Mutating a nanobody against a hookworm ubiquitin family protein

This site poses the problem of gripping a surface that is mostly polar and charged. On the target, a ubiquitin family protein from Ancylostomatidae (the sequence may be a single domain of it), a helix offers a little nonpolar surface among acids and lysines, flanked by acidic loops. A binder has to cover that patch while compensating any polar group it takes out of water.

The target sequence: MSDVDDEGVPNISLKVKTTTAAYDVEVKENATVSDVKDVLVTKLNNVEKSLLCLIFSGKILKDHEKLQAHNIGDGMALHLVVRQGQQNRPSQANTTAPSQNTNNSTSNSSQPTVNVTFT

The starting binder, a 124-residue nanobody: QVQLVESGGGLVQPGGSLRLSCAASGFTVRNYAMGWFRQDPGKEREFVAALLNSHGARAYADSVKGRFTISRDNAKNTLYLQMNNPKPEDTAVYYCARDRERRGYLRYEDVGYWGQGTQVTVSS

Predicted starting complex, target first:
């Protein structure tokens, strides 16, 4: 049955935190990172899914990965960074590659002002 | 060909409950992100809840979380909004919405189809 996605699979609640807000996200415990991003895009106005970066335990999560593969379960927190192009960057051009962005649950006040320039 | 027909609106007292229905035709509800928005006079439509793609992920506005539940009946091709413990600030016209395309999320700007809306009034 195409609507059996509810059949016996429990939901989990996650807290997804940014520097300015926290969002409650409810997905199935067998959900992917992509499913979490879909909820976030729906709750956040005017963001693109491809710009969402979810971080858990210092690791950047990939869309196809199951939350269970990272031991992410009910009541846990993830961090969200919304990437945006850019401002003219200051001469700090040797900032390391973001591929291992270790933004954790904190507000990342040490994040450079990668303040997104919208629109 | 795509149609969304809302029903179930009306007057409800605080602490009561009301269930809105959105009967869909011209497409299969489980294949699209769908949801409910609401509108006060003079304001833009505000997100209430969404049921995203066939995986069943649900999103809720913070103002309704824990009180409203979105669901669907695939056999009847119908989306529901169960409104428990409504408050006077939930008074609005409620609109069923479907994404213009098949994708896993629903933003206001991506809505391609709206129902005509059903009035919900929460009185004391």
């Amino acid at each position: 049955m195409s609507d059996v996605d509810d059949e016996g699979v429990p939901n989990i609640s996650l807290k997804v935190k940014t520097t300015t807000a926290a969002y409650d996200v409810e997905v199935k415990e067998n959900a992917t990172v992509s499913d979490v991003k879909d909820v976030l895009v729906t709750k956040l106005n005017n963001v693109e899914k491809s710009l969402l970066c979810l971080i858990f335990s210092g690791k950047i999560l990939k869309d196809h990965e199951k939350l269970q593969a990272h031991n992410i379960g009910d009541g846990m927190a993830l961090h969200l960074v919304v990437r945006q192009g850019q401002q003219n960057r200051p001469s700090q051009a040797n900032t390391t590659a973001p591929s291992q962005n270790t933004n954790n649950s904190t507000s990342n006040s040490s994040q450079p002002t990668v303040n997104v320039t919208f629109t | 060909q795509v149609q969304l027909v809302e029903s179930g609106g009306g007057l409800v007292q605080p602490g009561g409950s009301l269930r809105l229905s959105c009967a869909a035709s011209g497409f299969t509800v489980r294949n699209y992100a769908m949801g409910w928005f609401r509108q006060d006079p003079g304001k833009e439509r505000e997100f209430v809840a969404a049921l995203l793609n066939s995986h069943g992920a649900r999103a809720y506005a913070d103002s309704v979380k824990g009180r409203f539940t979105i669901s669907r009946d695939n056999a009847k091709n119908t989306l529901y909004l169960q409104m428990n413990n409504p408050k006077p600030e939930d008074t609005a016209v409620y609109y069923c919405a479907r994404d213009r395309e098949r994708r896993g999320y629903l933003r206001y700007e991506d809505v391609g189809y709206w129902g005509q809306g059903t009035q919900v009034t929460v009185s004391s």

Structures and outcomes here are all model predictions, and experiments might show different effects on binding. Residues are numbered sequentially along each chain, not by an antibody scheme.

At the start, the binder's Phe47, Leu52, Ala59 and Leu106 surrounded target Thr42. In CDR3, Tyr105 lay against target Asp38, Val41 and Lys49, and Arg107 reached target Val41, Val47 and Glu48. Salt bridges joined binder Arg58, Asp62, Lys65 and Arg72 to target Asp6, Lys43, Asp24 and Asp5, respectively. Each trial mutated the best design so far, called the reference, and was compared with it.

Trial 1, His55Asn/Glu109Thr, lowered predicted affinity. In CDR2, His55 had only grazed target Asp5, Lys28 and Asp35, whereas the asparagine hydrogen-bonded to Asp35. Position 109 in CDR3 had no stable contact either way. Binder Arg58 lost its salt bridge to target Asp6, which may have outweighed the new bond. The starting design remained the reference.

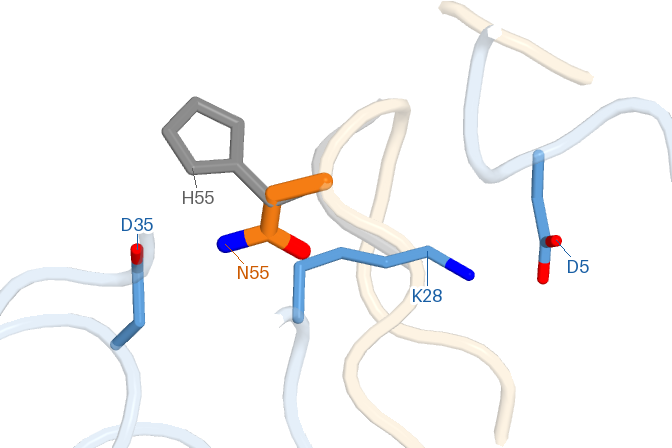
His55Asn near target Asp5, Lys28 and Asp35, with the old binder overlaid on the new pose, the old side chain gray, the new one orange and target residues blue. These views use one predicted model apiece and draw its polar contacts as dashes; the discussion ignores those that don't recur across predictions.

With Gly104Asn/Leu106Phe in trial 2, the modelled interface deteriorated. The asparagine rested on target Asp38, which glycine had scarcely reached, and Phe106 kept the backbone hydrogen bond to target Thr42. These contacts do not explain the decline, though glycine may allow a CDR3 conformation that other residues resist.

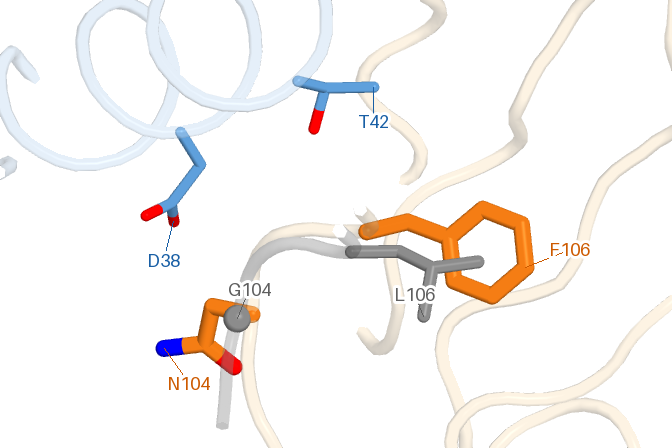
Gly104Asn and Leu106Phe with target Asp38 and Thr42.

Trial 3 introduced Gly104Tyr/Tyr105Asn, and predicted affinity fell. Tyr104 made no more of target Asp38 than glycine had. Asn105 hydrogen-bonded to Asp38 and still lay on target Val41, but no longer reached Lys49. Binder Asn53 gained a hydrogen bond to target Asp35, while the bridge from Arg58 to target Asp6 was lost. New polar bonds apparently did not repay the loss of that bridge and the broad ring.

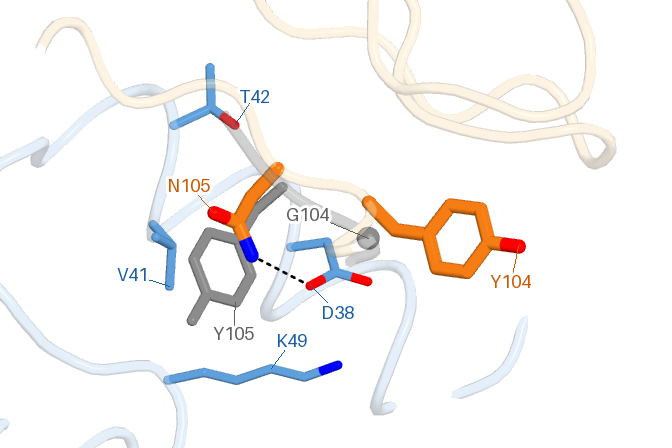
Gly104Tyr and Tyr105Asn with target Asp38, Val41, Thr42 and Lys49.

In trial 4, Asp99Asn/Glu109Arg raised predicted affinity. Neither CDR3 acid had held a lasting contact, and Asn99 made none, but Arg109 formed a salt bridge with target Glu48. Removing acids and adding a base plausibly suited this acidic target, although the two mutations cannot be credited separately. This design became the reference.

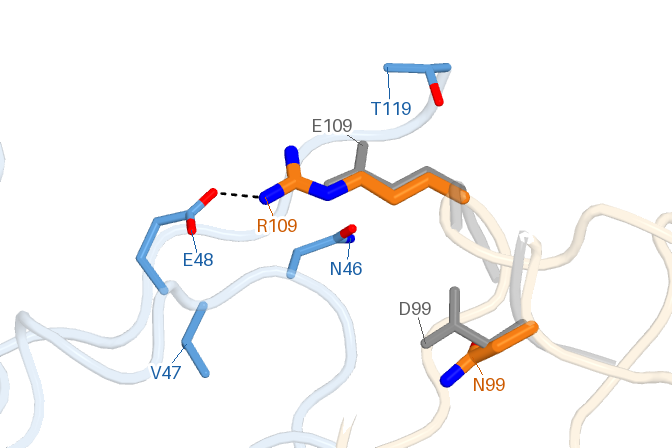
Asp99Asn and Glu109Arg with target Asn46, Val47 and Glu48.

Leu106Val/Arg107Lys, in trial 5, made the modelled interface worse. Val106 preserved the backbone bond to target Thr42. Like arginine, Lys107 lay on target Val41, bonded to the Val47 backbone and paired with Glu48, but it lost the contact with Asn45. Charge alone may not replace the flat guanidinium group, though the shorter, branched valine could also have contributed.

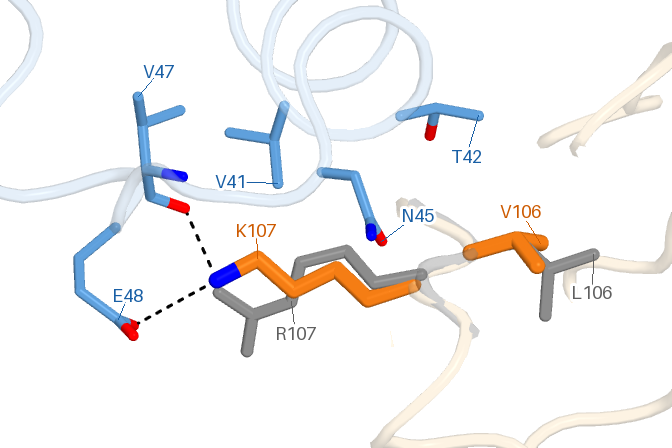
Leu106Val and Arg107Lys with target Val41, Thr42, Asn45, Val47 and Glu48.

Predicted affinity fell with His55Asn/Gly104Lys in trial 6. In the current reference, His55 lay against target Asp35 and hydrogen-bonded to it. The pose shifted, and Asn55 only brushed Asp35 and Lys28, while Lys104 formed no salt bridge with target Asp38. A contact was thus surrendered with no evident return.

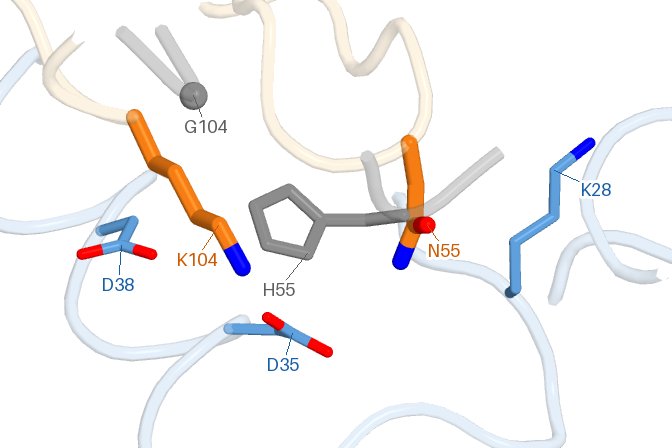
His55Asn and Gly104Lys with target Lys28, Asp35 and Asp38.

Trial 7 placed Leu52His/Gly56Ser in CDR2, and the modelled interface deteriorated sharply. His52 kept leucine's contacts with target Asp38 and Val39 and added a hydrogen bond to Thr42. Ser56, replacing a glycine that skimmed target Lys28, bonded to target Asp6, and binder Ser54 bonded to target Asp35. However, the pose moved and binder Lys65 lost its bridge to target Asp24. That loss, or the cost of burying a polar ring against Val39, may have outweighed the added bonds.

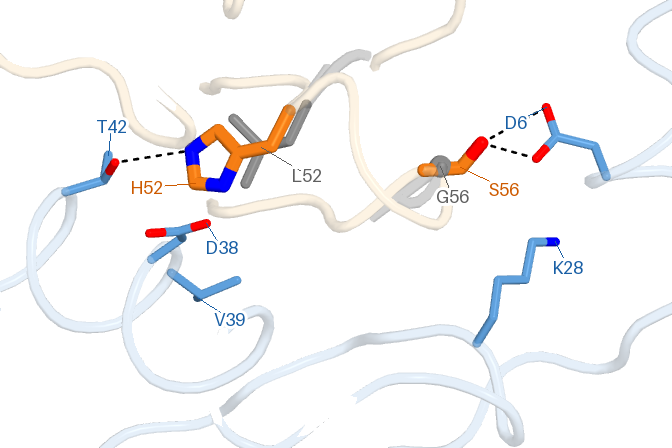
Leu52His and Gly56Ser with target Asp6, Lys28, Asp38, Val39 and Thr42.

For Gly104Glu/Arg107Ser in trial 8, predicted affinity dropped steeply. Serine kept none of arginine's contacts with target Val41, Asn45, Val47 and Glu48, and Glu104 merely brought another acid near target Asp38. Losing the arginine's reach and charge seems the likelier cause.

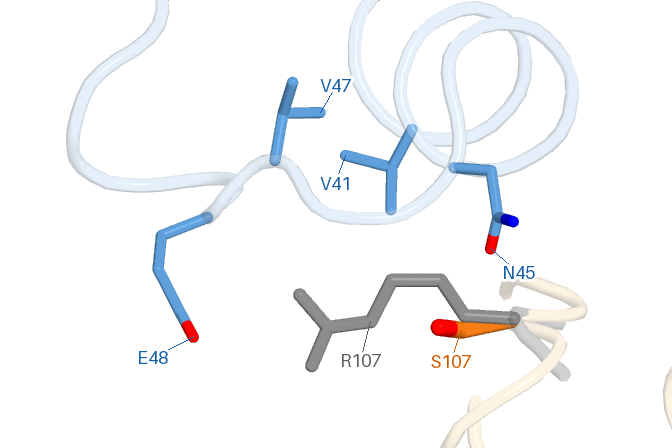
Arg107Ser with target Val41, Asn45, Val47 and Glu48.

Trial 9, Leu52Val/His55Gly, left predicted affinity about the same. In a shifted pose, Val52 sat on target Thr42 instead of Asp38 and Val39. Gly55 gave up the bond to target Asp35, but binder Asn53 settled against Asp35 and Asp38. CDR2 apparently compensated by rearranging, and the reference was kept.

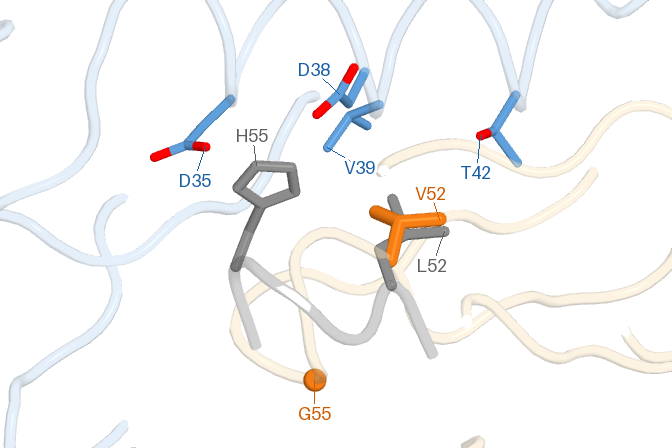
Leu52Val and His55Gly with target Asp35, Asp38, Val39 and Thr42.

With Gly56Glu/Arg109Ala in trial 10, the modelled interface was essentially no better or worse. Glu56 lay against target Lys28 and formed a salt bridge that glycine could not, but also approached the like charges of target Asp5 and Glu7. Ala109 lost the bridge to target Glu48. Gains and losses may have cancelled, and neither mutation was retained.

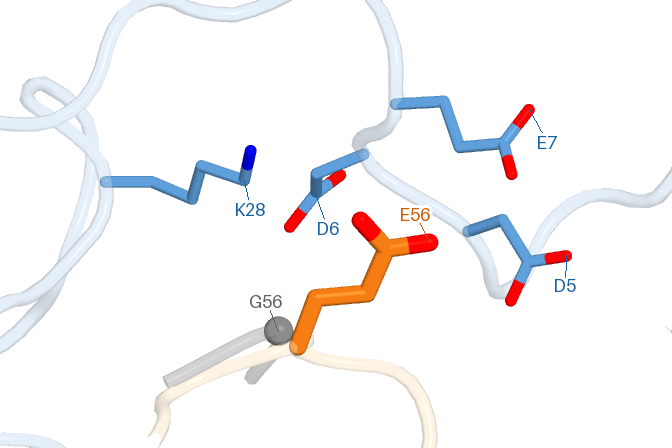
Gly56Glu with target Asp5, Asp6, Glu7 and Lys28, the old binder overlaid on the new pose.

Trial 11 combined Leu106Ser/Arg107Lys, and predicted affinity fell a long way. The complex could not be placed reliably, so the fate of the contacts with target Thr42 and around Glu48 is unknown. Lys107 had cost less when paired with Val106, which suggests that position 106 needs a nonpolar side chain, perhaps to support the loop, even though its hydrogen bond comes from the backbone.

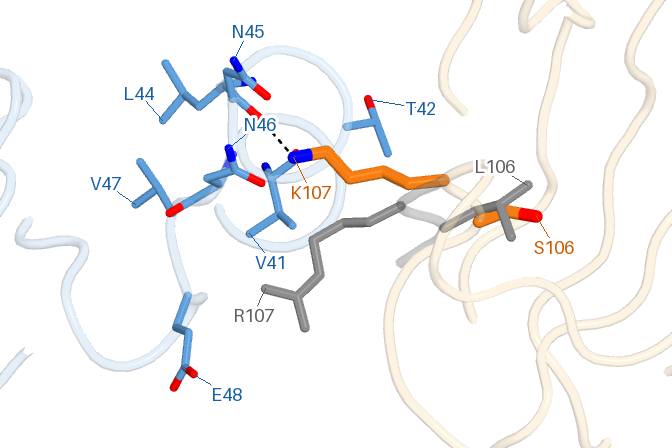
Leu106Ser and Arg107Lys with target Val41, Thr42, Asn45, Val47 and Glu48.

The modelled interface deteriorated badly with Gly104Leu/Tyr105Ser in trial 12. Leu104 found no stable partner, and Ser105 retained target Val41 but lost Asp38 and Lys49. The pose shifted, and binder Tyr108 lost the backbone hydrogen bond it had been making to target Asn45. Serine was probably too small to span the surface that tyrosine covered.

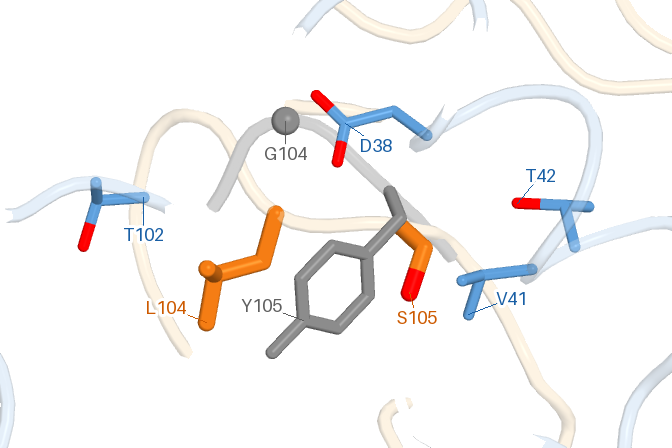
Gly104Leu and Tyr105Ser with target Asp38, Val41 and Thr42, the old binder overlaid on the new pose.

In trial 13, Tyr105Arg/Tyr108Arg caused a large fall in predicted affinity. Arg105 touched only target Val41, giving up Asp38 and Lys49, and Arg108 lost the backbone bond to target Asn45. As the pose moved, binder Arg107 also let go of target Asn45 and Val47. Extra positive charge did not rescue the loop, and beside target Lys49 it may have been repelled.

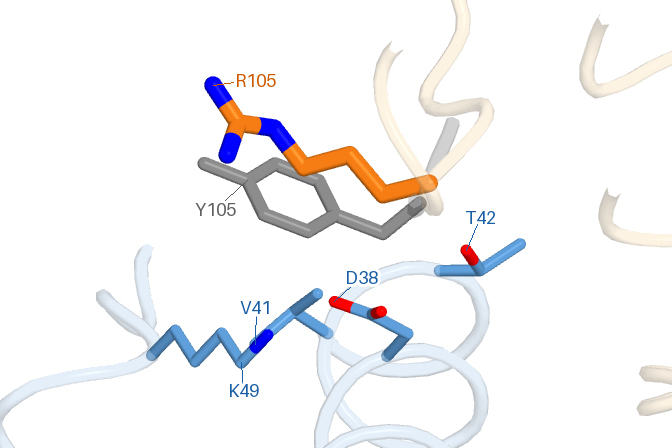
Tyr105Arg with target Asp38, Val41, Thr42 and Lys49.

Trial 14, Ala50Pro/Tyr108Ile, left the modelled interface much worse. In CDR2, Pro50 pressed on target Thr42, which alanine had hardly reached, while binder Ala59 lost its own contact there. Ile108 kept the backbone bond to target Asn45. This exchange seems too small to explain the result, although proline could have strained the binder's backbone.

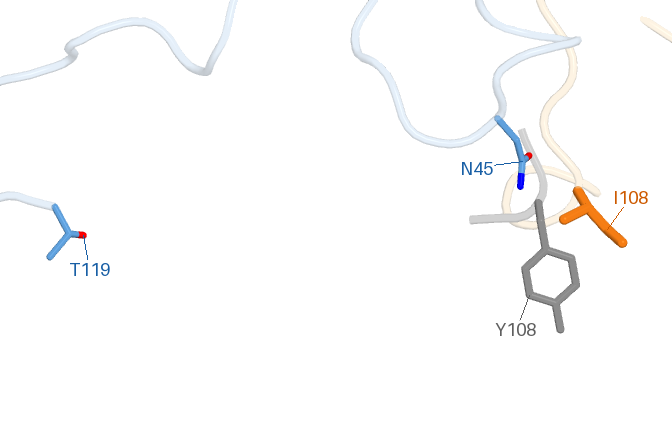
Tyr108Ile with target Asn45 and Thr119.

Arg58Glu/Tyr105Phe lowered predicted affinity in trial 15. Phe105 reproduced the tyrosine's contacts with target Asp38, Val41 and Lys49. In CDR2, Arg58 by now only skirted target Glu26, and its replacement put a negative charge beside that acid. Repulsion is the more visible explanation, but the missing tyrosine hydroxyl may also have mattered.

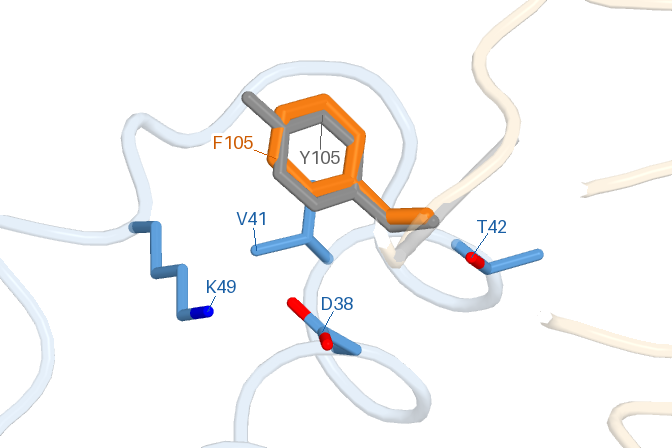
Tyr105Phe with target Asp38, Val41, Thr42 and Lys49.

With Ser54Pro/His55Ser in trial 16, the modelled interface improved. Ser54 had been at the fringe of target Val4, and Pro54 made no lasting contact. In a shifted pose, Ser55 stayed against target Asp35 without histidine's hydrogen bond. The contacts do not account for the gain, though proline may have stiffened CDR2 in a useful shape. Both mutations were carried into the new reference.

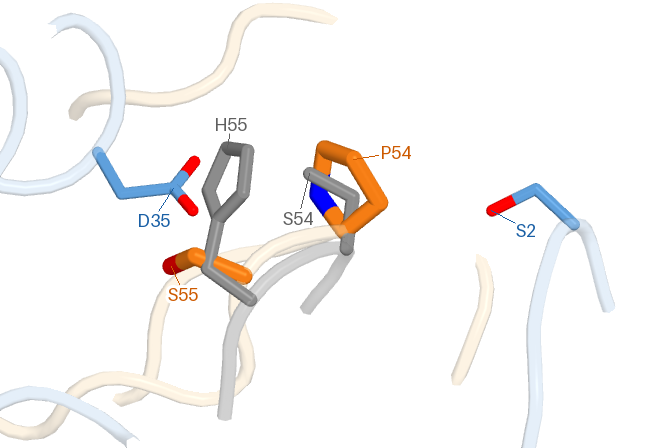
Ser54Pro and His55Ser with target Ser2 and Asp35, the old binder overlaid on the new pose.

Trial 17 brought Ala59Arg/Arg109Thr, and predicted affinity fell heavily. No dependable pose emerged. Ala59 in CDR2 had rested on target Thr42, and Arg109 had paired with target Glu48. Since losing that bridge was tolerated in trial 10, suspicion falls mainly on the long, charged Arg59, which may have crowded the helix near target Lys43.

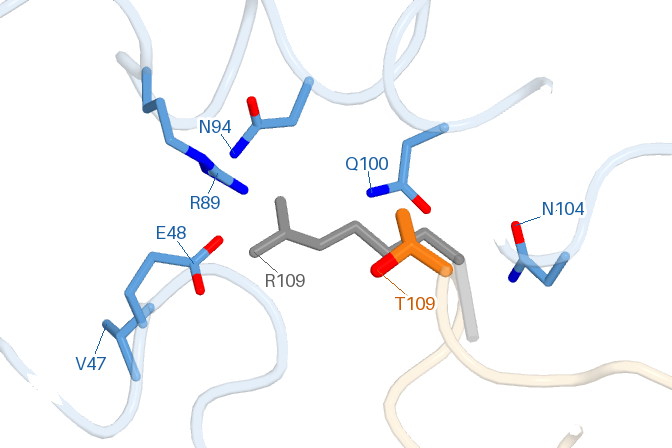
Arg109Thr with target residues including Val47 and Glu48, the variant overlaid on the earlier design's pose.

Predicted affinity rose with Ala59Val/Tyr108Lys in trial 18. Where alanine had met only target Thr42, valine lay against Val39, Thr42 and Lys43. Lys108 kept the backbone bond to target Asn45. The pose shifted, and binder Lys65 no longer lay against target Asp24, though their salt bridge survived. Better nonpolar filling at position 59 is a plausible cause, but the lysine's contribution was not isolated. This design became the reference.

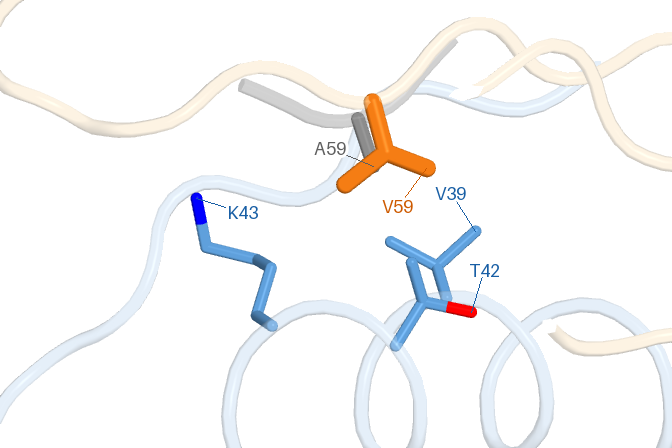
Ala59Val with target Val39, Thr42 and Lys43.

That design was the best overall, carrying Ser54Pro/His55Ser/Ala59Val/Asp99Asn/Tyr108Lys/Glu109Arg. Its predicted affinity was far above that of the start, and its interface was modelled with confidence, although binder Asp73 sat near the like charge of target Asp3.

The final sequence: QVQLVESGGGLVQPGGSLRLSCAASGFTVRNYAMGWFRQDPGKEREFVAALLNPSGARVYADSVKGRFTISRDNAKNTLYLQMNNPKPEDTAVYYCARNRERRGYLRKRDVGYWGQGTQVTVSS

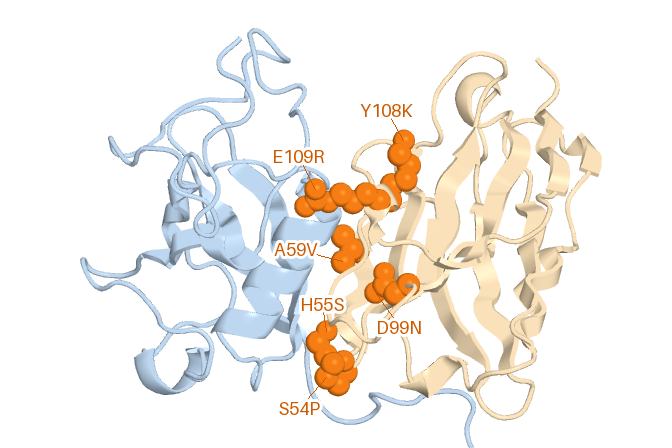
The whole final complex, with the target pale blue, the binder pale orange and side chains that differ from the start as orange spheres.

For this target, the predictions favor nonpolar cover over the helix around Val39, Val41 and Thr42. On the binder, that means Phe47, an aliphatic residue at 52, a compact one such as valine at 59 and the broad ring of Tyr105. Backbone hydrogen bonds from binder positions 106 and 108 hold CDR3 to target Thr42 and Asn45, with leucine preferred at 106 and lysine present at 108 in the best design. Arg107 appears central, combining packing, a bond to the target's Val47 backbone and a salt bridge to Glu48. Arg109 adds a more dispensable bridge to the same acid, while framework Asp62 and Lys65 complement target Lys43 and Asp24. Near target Asp35, the proline and serine at binder positions 54 and 55 were favored together.

The predictions argue against shortening binder residues 105 to 107, placing arginine at 59 or 105, or putting an acid at 58. Every design that replaced Gly104 also fared worse. Because mutations always came in pairs, these preferences remain inferences, but added hydrogen bonds repeatedly failed to raise predicted affinity when existing packing or salt bridges were lost alongside them.